Mutations in a minibinder directed at a putative bacterial nitroreductase

The starting design was a helical minibinder of 80 residues, modelled against a bacterial putative nitroreductase TM1586 domain-containing protein. All structures and changes in binding came from computation, not measurement.

Target sequence: MFRFVAASDKRKPWHELFYLNDIDTFLNKENSGSFDTPLECVRIAPSASNKQPWRIIKDKDQNAFHFYLKRTPGYENIVKDIKLQNVDIGIAMCHFELMARELGLKGDWNVNDPHIKSGGMEYIVSWT

Starting binder sequence: GFFEKVFEEIEKLLKAAMKEGSARAYAFFFYKAMKLFTEAFKEEGSKVTVKDVDELIQEFLDKLEELLDELIKKKKKKKK

The two are predicted to dock like this:
Amino acid sequence: MFRFVAASDKRKPWHELFYLNDIDTFLNKENSGSFDTPLECVRIAPSASNKQPWRIIKDKDQNAFHFYLKRTPGYENIVKDIKLQNVDIGIAMCHFELMARELGLKGDWNVNDPHIKSGGMEYIVSWT
Amino acid sequence: GFFEKVFEEIEKLLKAAMKEGSARAYAFFFYKAMKLFTEAFKEEGSKVTVKDVDELIQEFLDKLEELLDELIKKKKKKKK
Repeated sequence: MFRFVAASDKRKPWHELFYLNDIDTFLNKENSGSFDTPLECVRIAPSASNKQPWRIIKDKDQNAFHFYLKRTPGYENIVKDIKLQNVDIGIAMCHFELMARELGLKGDWNVNDPHIKSGGMEYIVSWT
Repeated sequence: GFFEKVFEEIEKLLKAAMKEGSARAYAFFFYKAMKLFTEAFKEEGSKVTVKDVDELIQEFLDKLEELLDELIKKKKKKKK
């Protein structure tokens, strides 16, 4: 198994990034099932914005992972009219999918907003 | 060359995302573009690992900046 290069000691902790069913309950590795490694790959991924704006809610009822953007207010890294925090959710999708595929986990991306309590974060996409 | 055909398709994806302008559109743009970039890299016989993905993402971001510079030059020529 390849060791990840990213500096994990400079990354946001699991409880800041990953939640269970809604924003009020933290997701830990023990409750992530087979997806603990794909989630860890997202956590340690470098972000283009340096804001690590990805937030993921595991939805037990739908067996889904909902990806959200938590934008850092009042400050935005823009390169050539592209807001880098938007791009960062695509980076998270790449890391999550790559590891899920390597482990033989099933699923794909679907836009199906669950309309759950998310603390004002912007819903982007779900893995189901 | 090898990446020129890939970046022609990536340019199409970027223009669509710029037209829509949403956070989702840009997230999907990057995701789809990175898959195209990675698949083209695999056709050269390279293995792609998680470590290699971060390096490929940085390389892609550098190339994306070049593409955006060219698009800005085209806009300035049309505004004369």

The binder's second helix lay along the target helix running from Asn86 to Leu98, covering mostly nonpolar side chains and reaching the strand residues Trp109, Ile124 and Val125. Its third helix stretched from target Leu98 and His95 at one end to target Lys80 at the other. Salt bridges joined binder Lys35 to target Glu97 and binder Asp69 to target Lys80. Each candidate was made from, and compared with, the best binder so far, called the template.

1. F30D replaced a ring on the second helix that rested against target Val87, Gly90, Ile91 and Cys94. Computed binding went down. Asp30 hydrogen-bonded to the backbone of target Ile91, but this probably did not repay the cost of burying a charge on a nonpolar surface.

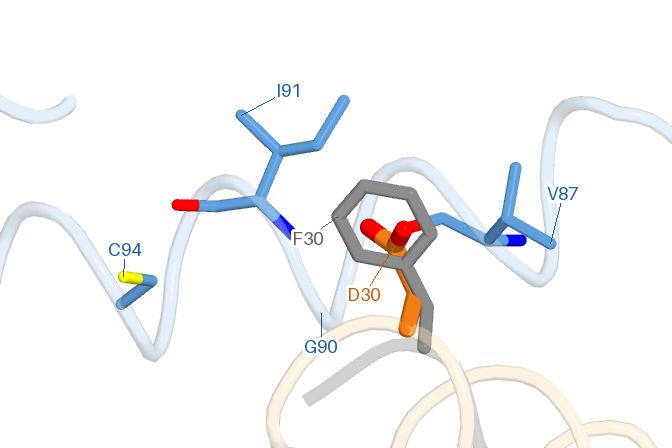
F30D is shown with the old side chain in gray, the new one in orange, and target Val87, Gly90, Ile91 and Cys94 in blue. In every panel, a dashed line is a polar contact in that particular model; the discussion ignores those that don't recur across predictions.

2. A23K changed a second-helix residue touching target Asn86, and V50L a third-helix residue touching target Leu98. The pair was predicted to be harmful. Lys23 formed a salt bridge with target Glu122, while Leu50 left Leu98 and binder Arg24 lost its hydrogen bond to the backbone of target Tyr123. Either larger side chain may have fitted poorly.

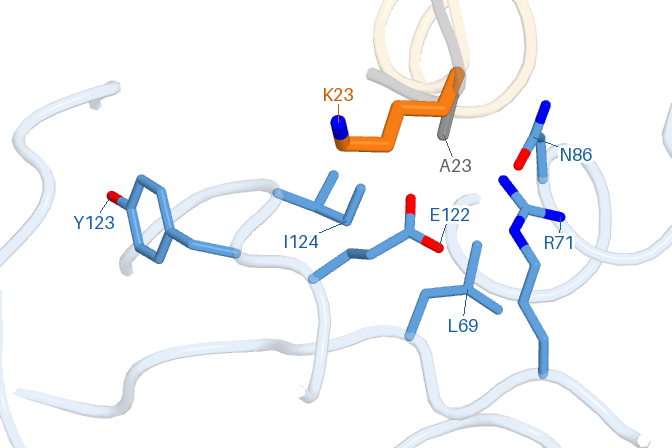
A23K is shown with target Arg71, Asn86, Glu122, Tyr123 and Ile124.

3. F30G removed the side chain that lay against target Val87, Gly90, Ile91 and Cys94. Computed binding went up, and this candidate became the template. Gly30 only grazed the target, but the binder shifted, bringing its Tyr26 and Phe29 onto target Val87 and its Tyr31 onto target Gly90. Glycine may have let the helices settle together without the charge that aspartate introduced.

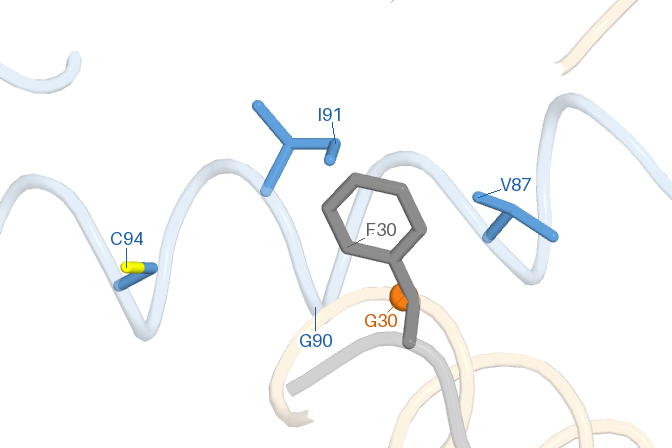
F30G is shown with target Val87, Gly90, Ile91 and Cys94.

4. Y26N altered a ring contacting target Lys83, Asn86 and Val87, while L61M altered a third-helix contact with target Pro46, Ala48 and Ile91. Computed binding fell sharply. Asn26 kept only Asn86, whereas Met61 exchanged Ala48 for target Ser47. Loss of the ring's broad surface was a plausible cause, although the mutations were not separated.

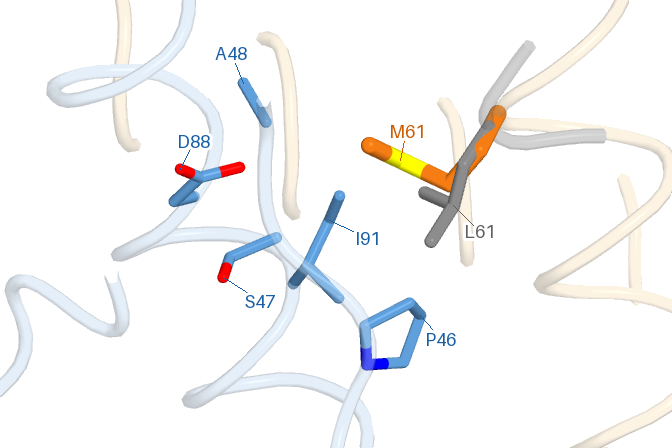
L61M is shown with target Pro46, Ser47, Ala48 and Ile91.

5. E65D shortened a third-helix residue that lay against target Lys80 and Leu84 and paired with the lysine's charge. The mutation was predicted to be harmful. Asp65 preserved the salt bridge but lost the packing, presumably through its shorter reach, and binder Thr38 left target Leu98.

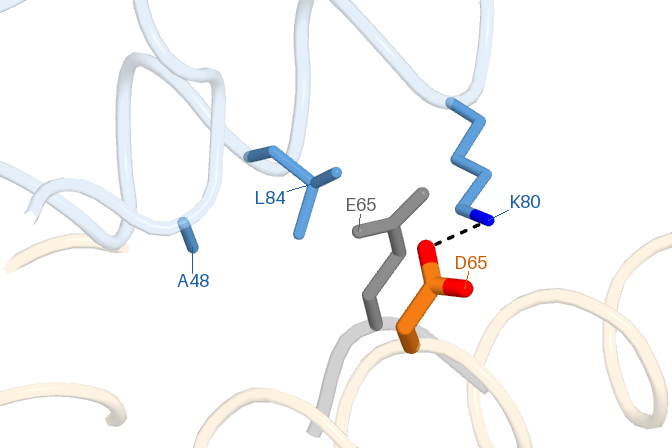
E65D is shown with target Ala48, Lys80 and Leu84.

6. D54N neutralized a third-helix residue that, in this template, only brushed target Ala6. Computed binding dropped. Asn54 met target Pro46, but binder Leu61 left target Ala48, and binder Glu65 approached the like charge of target Asp81. A less favorable arrangement of charges may have contributed.

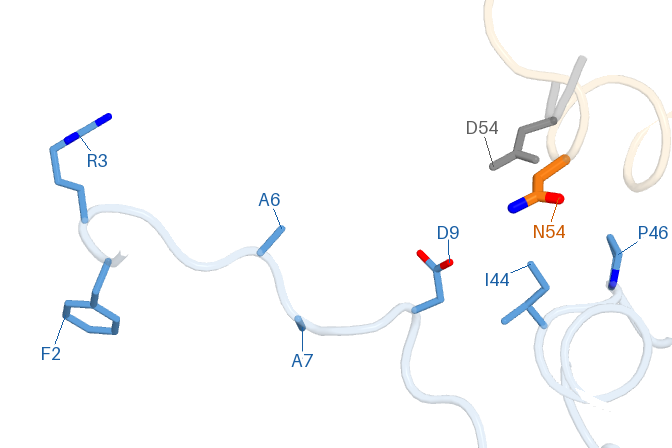
D54N is shown with target Phe2, Arg3, Ala6 and Pro46.

7. F60A and L64V trimmed two third-helix residues that had no consistent contact with the target. Together they were predicted to be harmful. Neither replacement engaged the target, and binder Thr38 and Leu61 lost target Leu98 and Ala48, respectively. The larger side chains may have supported the binder's own fold.

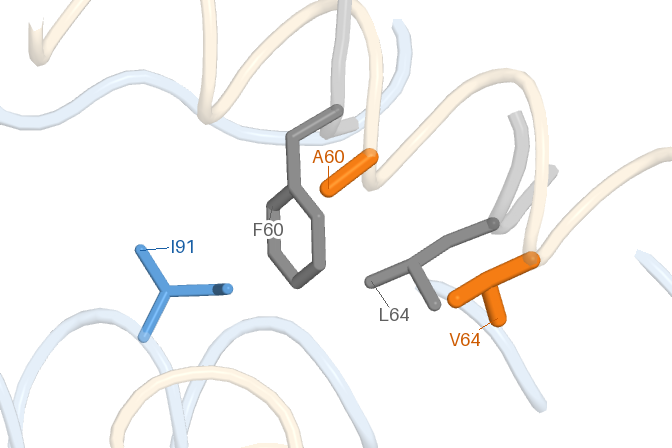
F60A and L64V are shown with target Ile91.

8. A27T enlarged a small second-helix residue facing target Ile89. Computed binding went down. Thr27 added hydrogen bonds to target Asn86, but binder Tyr26 lost that residue and binder Phe28 lost target Val111 and Val125. The branched side chain probably displaced its aromatic neighbors.

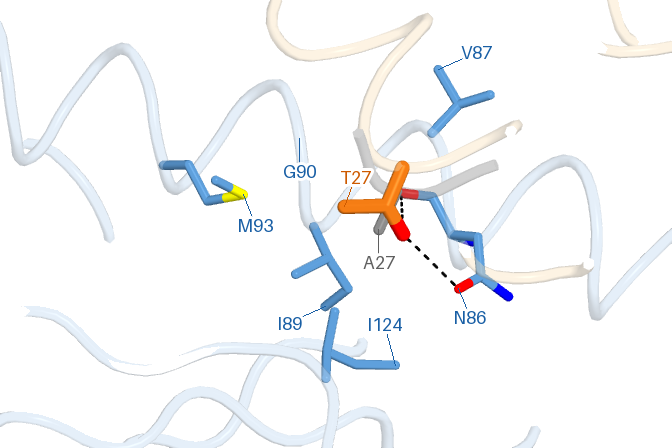
A27T is shown with target Asn86, Ile89, Met93 and Ile124.

9. A23K was combined with F60A. Binder Ala23 lay loosely beside target Arg71, Asn86, Glu122 and Ile124, and Phe60 had no lasting target partner. The candidate was predicted to be very harmful. Lys23 paired with Glu122 but approached the positive Arg71, while binder Tyr26 and Ala27 lost packing. Repulsion and crowding may have compounded a weakened binder core.

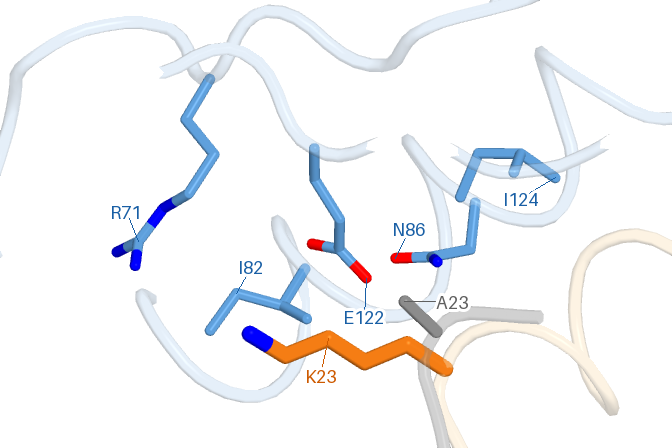
A23K is shown with target Arg71, Ile82, Asn86 and Glu122.

10. Y26R exchanged the ring lying across target Lys83, Asn86 and Val87 for a flexible, positive side chain. Computed binding went down steeply. Arg26 stayed against Lys83 and Asn86 but, like asparagine earlier, gave up Val87. This suggested that covering the valine mattered, and a positive charge beside Lys83 may have added to the cost.

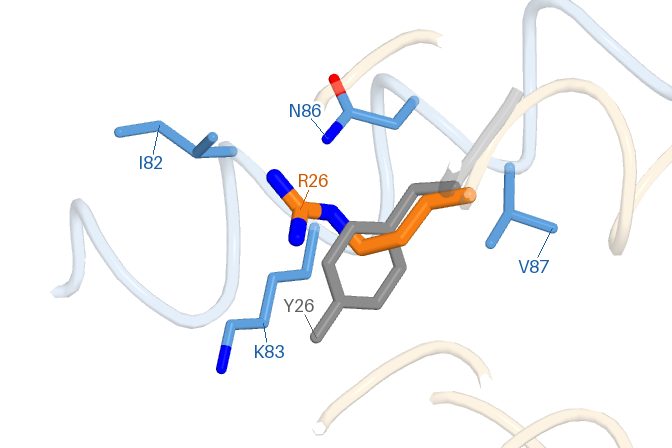
Y26R is shown with target Ile82, Lys83, Asn86 and Val87.

11. M34V shortened a residue touching target Ile91 and Cys94, and D69E lengthened one touching target Lys80. The combination was predicted to be harmful. Glu69 gained a salt bridge with Lys80, while Val34 retained only Cys94. Methionine's flexible chain may have suited this surface better, but neither mutation was tested alone.

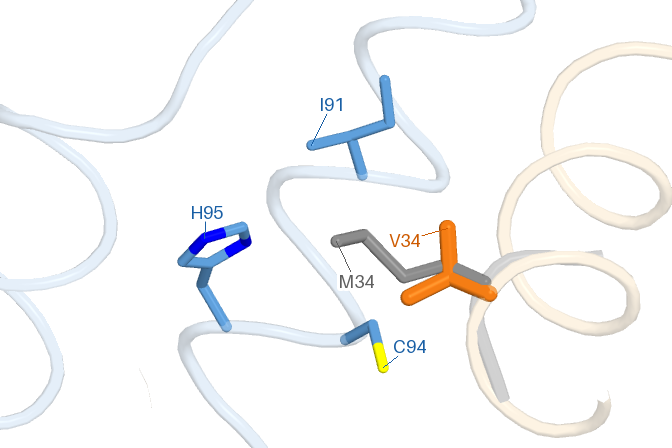
M34V is shown with target Ile91, Cys94 and His95.

12. F28S and F29M replaced adjacent rings, the first against target Met93, Val111 and Val125 and the second against target Val87. Computed binding declined. Met29 still reached Val87, but Ser28 made no stable contact, so uncovering the hydrophobic patch was the likelier cause.

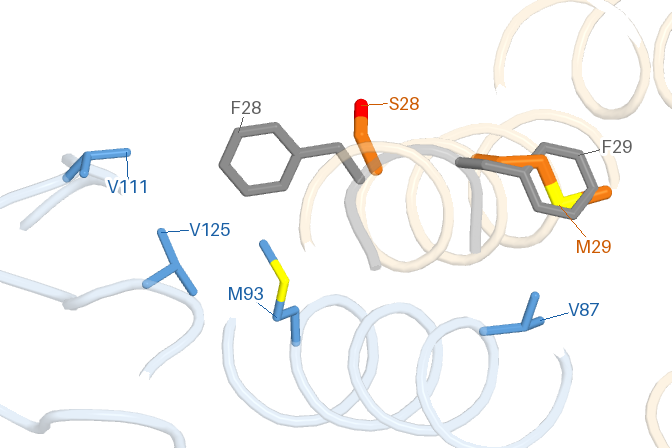
F28S and F29M are shown with target Val87, Met93, Val111 and Val125.

13. Q58E changed a residue that skimmed target Pro46, and E65D shortened the acid against target Lys80 and Leu84. The pair was predicted to be helpful, and both joined F30G in the template. Glu58 remained marginal and Asp65 kept the Lys80 salt bridge. Farther away, binder Val48 and Val50 gained target Leu98, and binder Thr49 gained target Glu102. Because E65D alone had lowered computed binding, Q58E appeared to make the difference in this pairing, although its own contacts did not explain how.

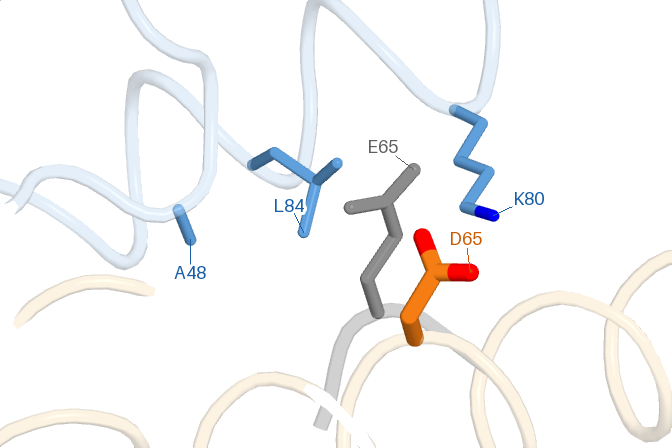
E65D is shown with target Ala48, Lys80 and Leu84.

14. A27T and M34V put branched side chains at positions touching target Ile89 and Cys94, respectively. Computed binding went down. Thr27 hydrogen-bonded to the backbone of target Asn86, and Val34 added target Ile91 and His95. However, the binder moved, and its Arg24 lost target Ile124 while its Tyr26 lost Asn86. Crowding at position 27 again seemed possible.

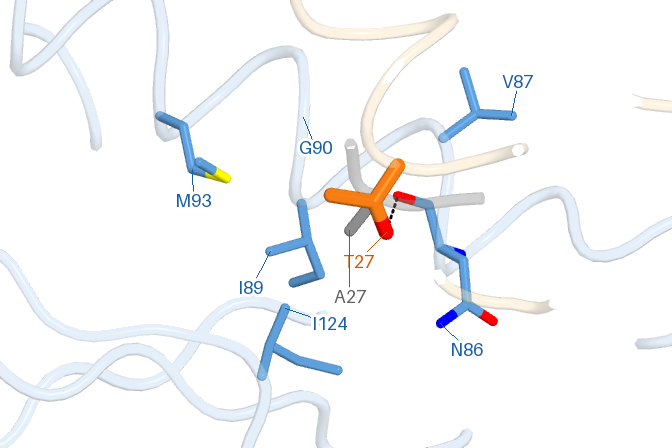
A27T is shown with target Asn86, Ile89, Met93 and Ile124.

15. V50L and V53L enlarged two third-helix valines. Val50 had contacted target Leu98 and Met99, with a backbone hydrogen bond to target Glu102, and Val53 had lain loosely near target Cys94, His95 and Leu98. The mutations were predicted to be strongly harmful. Leu50 met target Phe4 instead, Leu53 found no regular partner, and the binder's Val48 and Thr49 lost their contacts. The added bulk probably unseated this end of the helix.

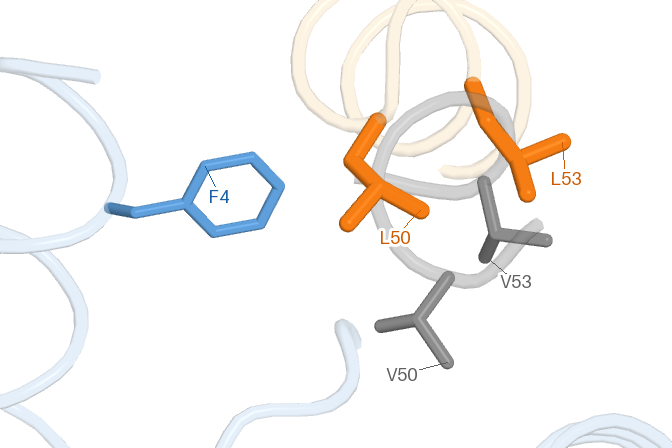
V50L and V53L are shown with target Phe4, with the old binder laid onto the new pose.

16. A23K and V50L were applied to the current template, where Ala23 sat lightly near target Arg71, Asn86 and Glu122, and Val50 engaged target Leu98, Met99 and Glu102. A large fall in computed binding followed. Lys23 bridged to Glu122 while nearing Arg71, Leu50 disengaged, and binder Arg24, Tyr26 and Ala27 each lost packing. The pair may have cost more than in candidate 2 because Val50 now had more to lose.

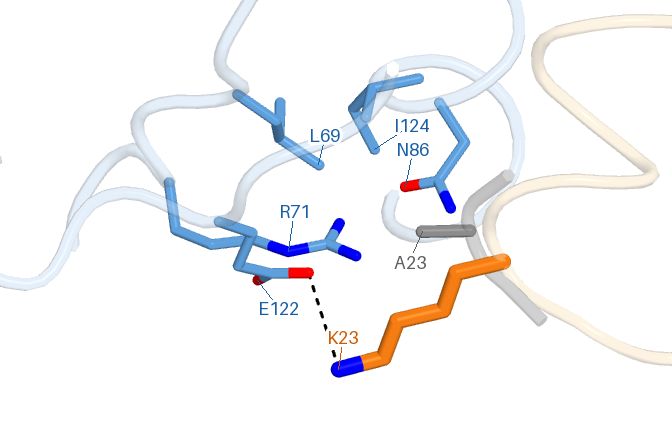
A23K is shown with target Leu69, Arg71, Asn86 and Glu122.

17. Y26F removed the hydroxyl from the ring against target Lys83, Asn86 and Val87, and I57V shortened a residue against target Pro46. This candidate was predicted to be harmful. Phe26 kept the same partners and Val57 added target Ile91, so local contacts did not explain the result. Elsewhere, binder Arg24, Val48 and Thr49 lost packing.

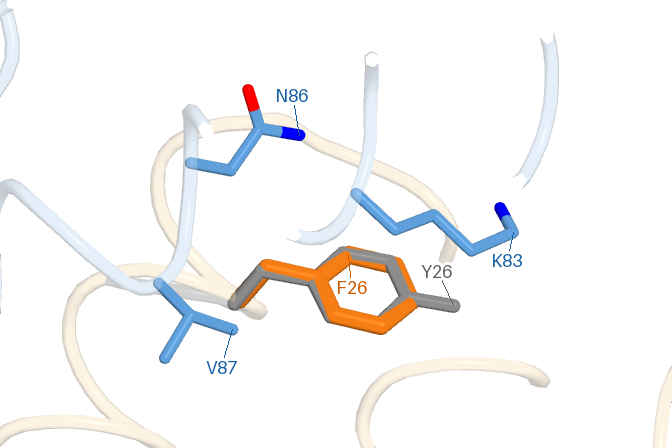
Y26F is shown with target Lys83, Asn86 and Val87.

18. D54N removed a charge that now formed a salt bridge with target Arg3. Computed binding dropped sharply. Asn54 lay against target Pro46 instead, and binder Val48, Thr49 and Val50 lost their packing against target Leu98 and Glu102. The broken salt bridge probably explained the greater cost than in candidate 6, whose template lacked it.

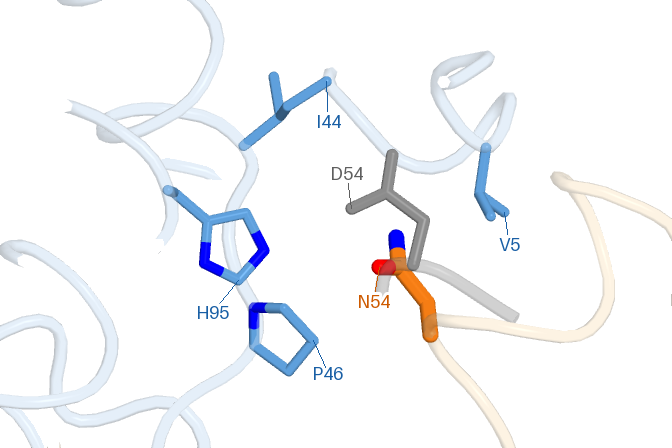
D54N is shown with target Val5, Ile44, Pro46 and His95, with the old binder laid onto the new pose.

19. F28Y added a hydroxyl to the ring against target Met93, Val111 and Val125, while K35T replaced a lysine that touched target Cys94 and paired with target Glu97. The two were predicted to be harmful. Tyr28 lost the hydrophobic patch, and Thr35 lost the salt bridge and scarcely reached Cys94. Either loss could have been responsible.

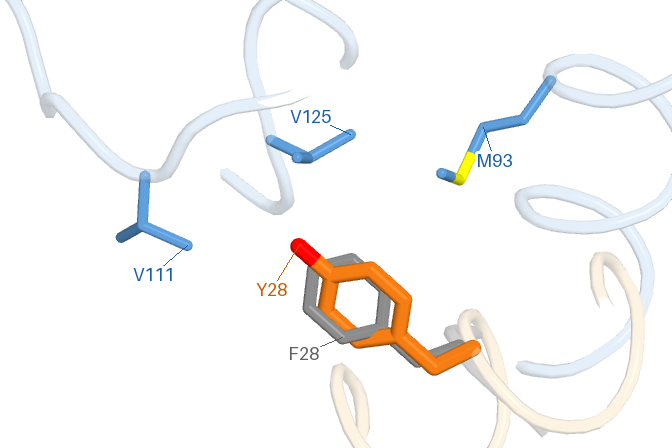
F28Y is shown with target Met93, Val111 and Val125.

The best design was candidate 13, carrying F30G, Q58E and E65D. Its computed binding was far better than that of the starting design, and its interface was predicted with confidence.

Final binder sequence: GFFEKVFEEIEKLLKAAMKEGSARAYAFFGYKAMKLFTEAFKEEGSKVTVKDVDELIEEFLDKLDELLDELIKKKKKKKK

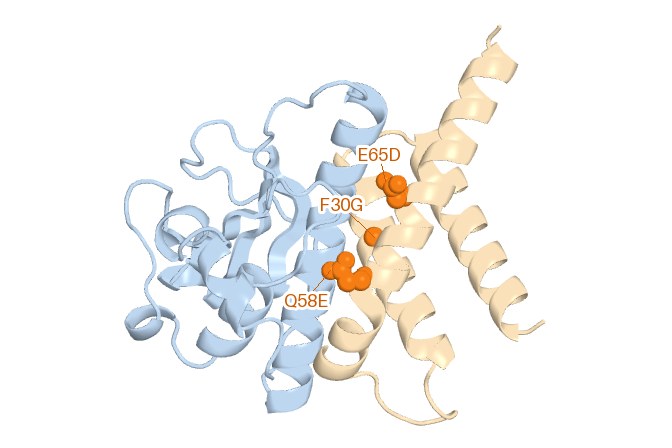
The final complex is shown with the target in pale blue, the binder in pale orange, and side chains that differ from the start as orange spheres.

The predictions favored a second helix fitted closely to the target's Asn86 to Leu98 helix, with small residues at binder positions 23, 27 and 30 among larger ones. Binder Tyr26 covered target Val87, Phe28 covered target Met93, Val111 and Val125, and Met34 met target Cys94. Binder Tyr31 and Lys35 engaged target Glu97, and binder Arg24 held target Ile124, although positions 24 and 31 were never varied. On the third helix, the predictions favored a compact valine at position 50 beside target Leu98 and Met99, and an acid at 54 facing target Arg3. Acids at 65 and 69 paired with target Lys80, with Asp65 favored only alongside Glu58. The predictions argued against burying a charge at 30, removing the rings at 26 or 28, adding bulk at 23, 27 or 50, and trimming 60 and 64 together, though several of these lessons rested on paired mutations. A new hydrogen bond or salt bridge did not raise computed binding in candidates that gave up neighboring packing for it.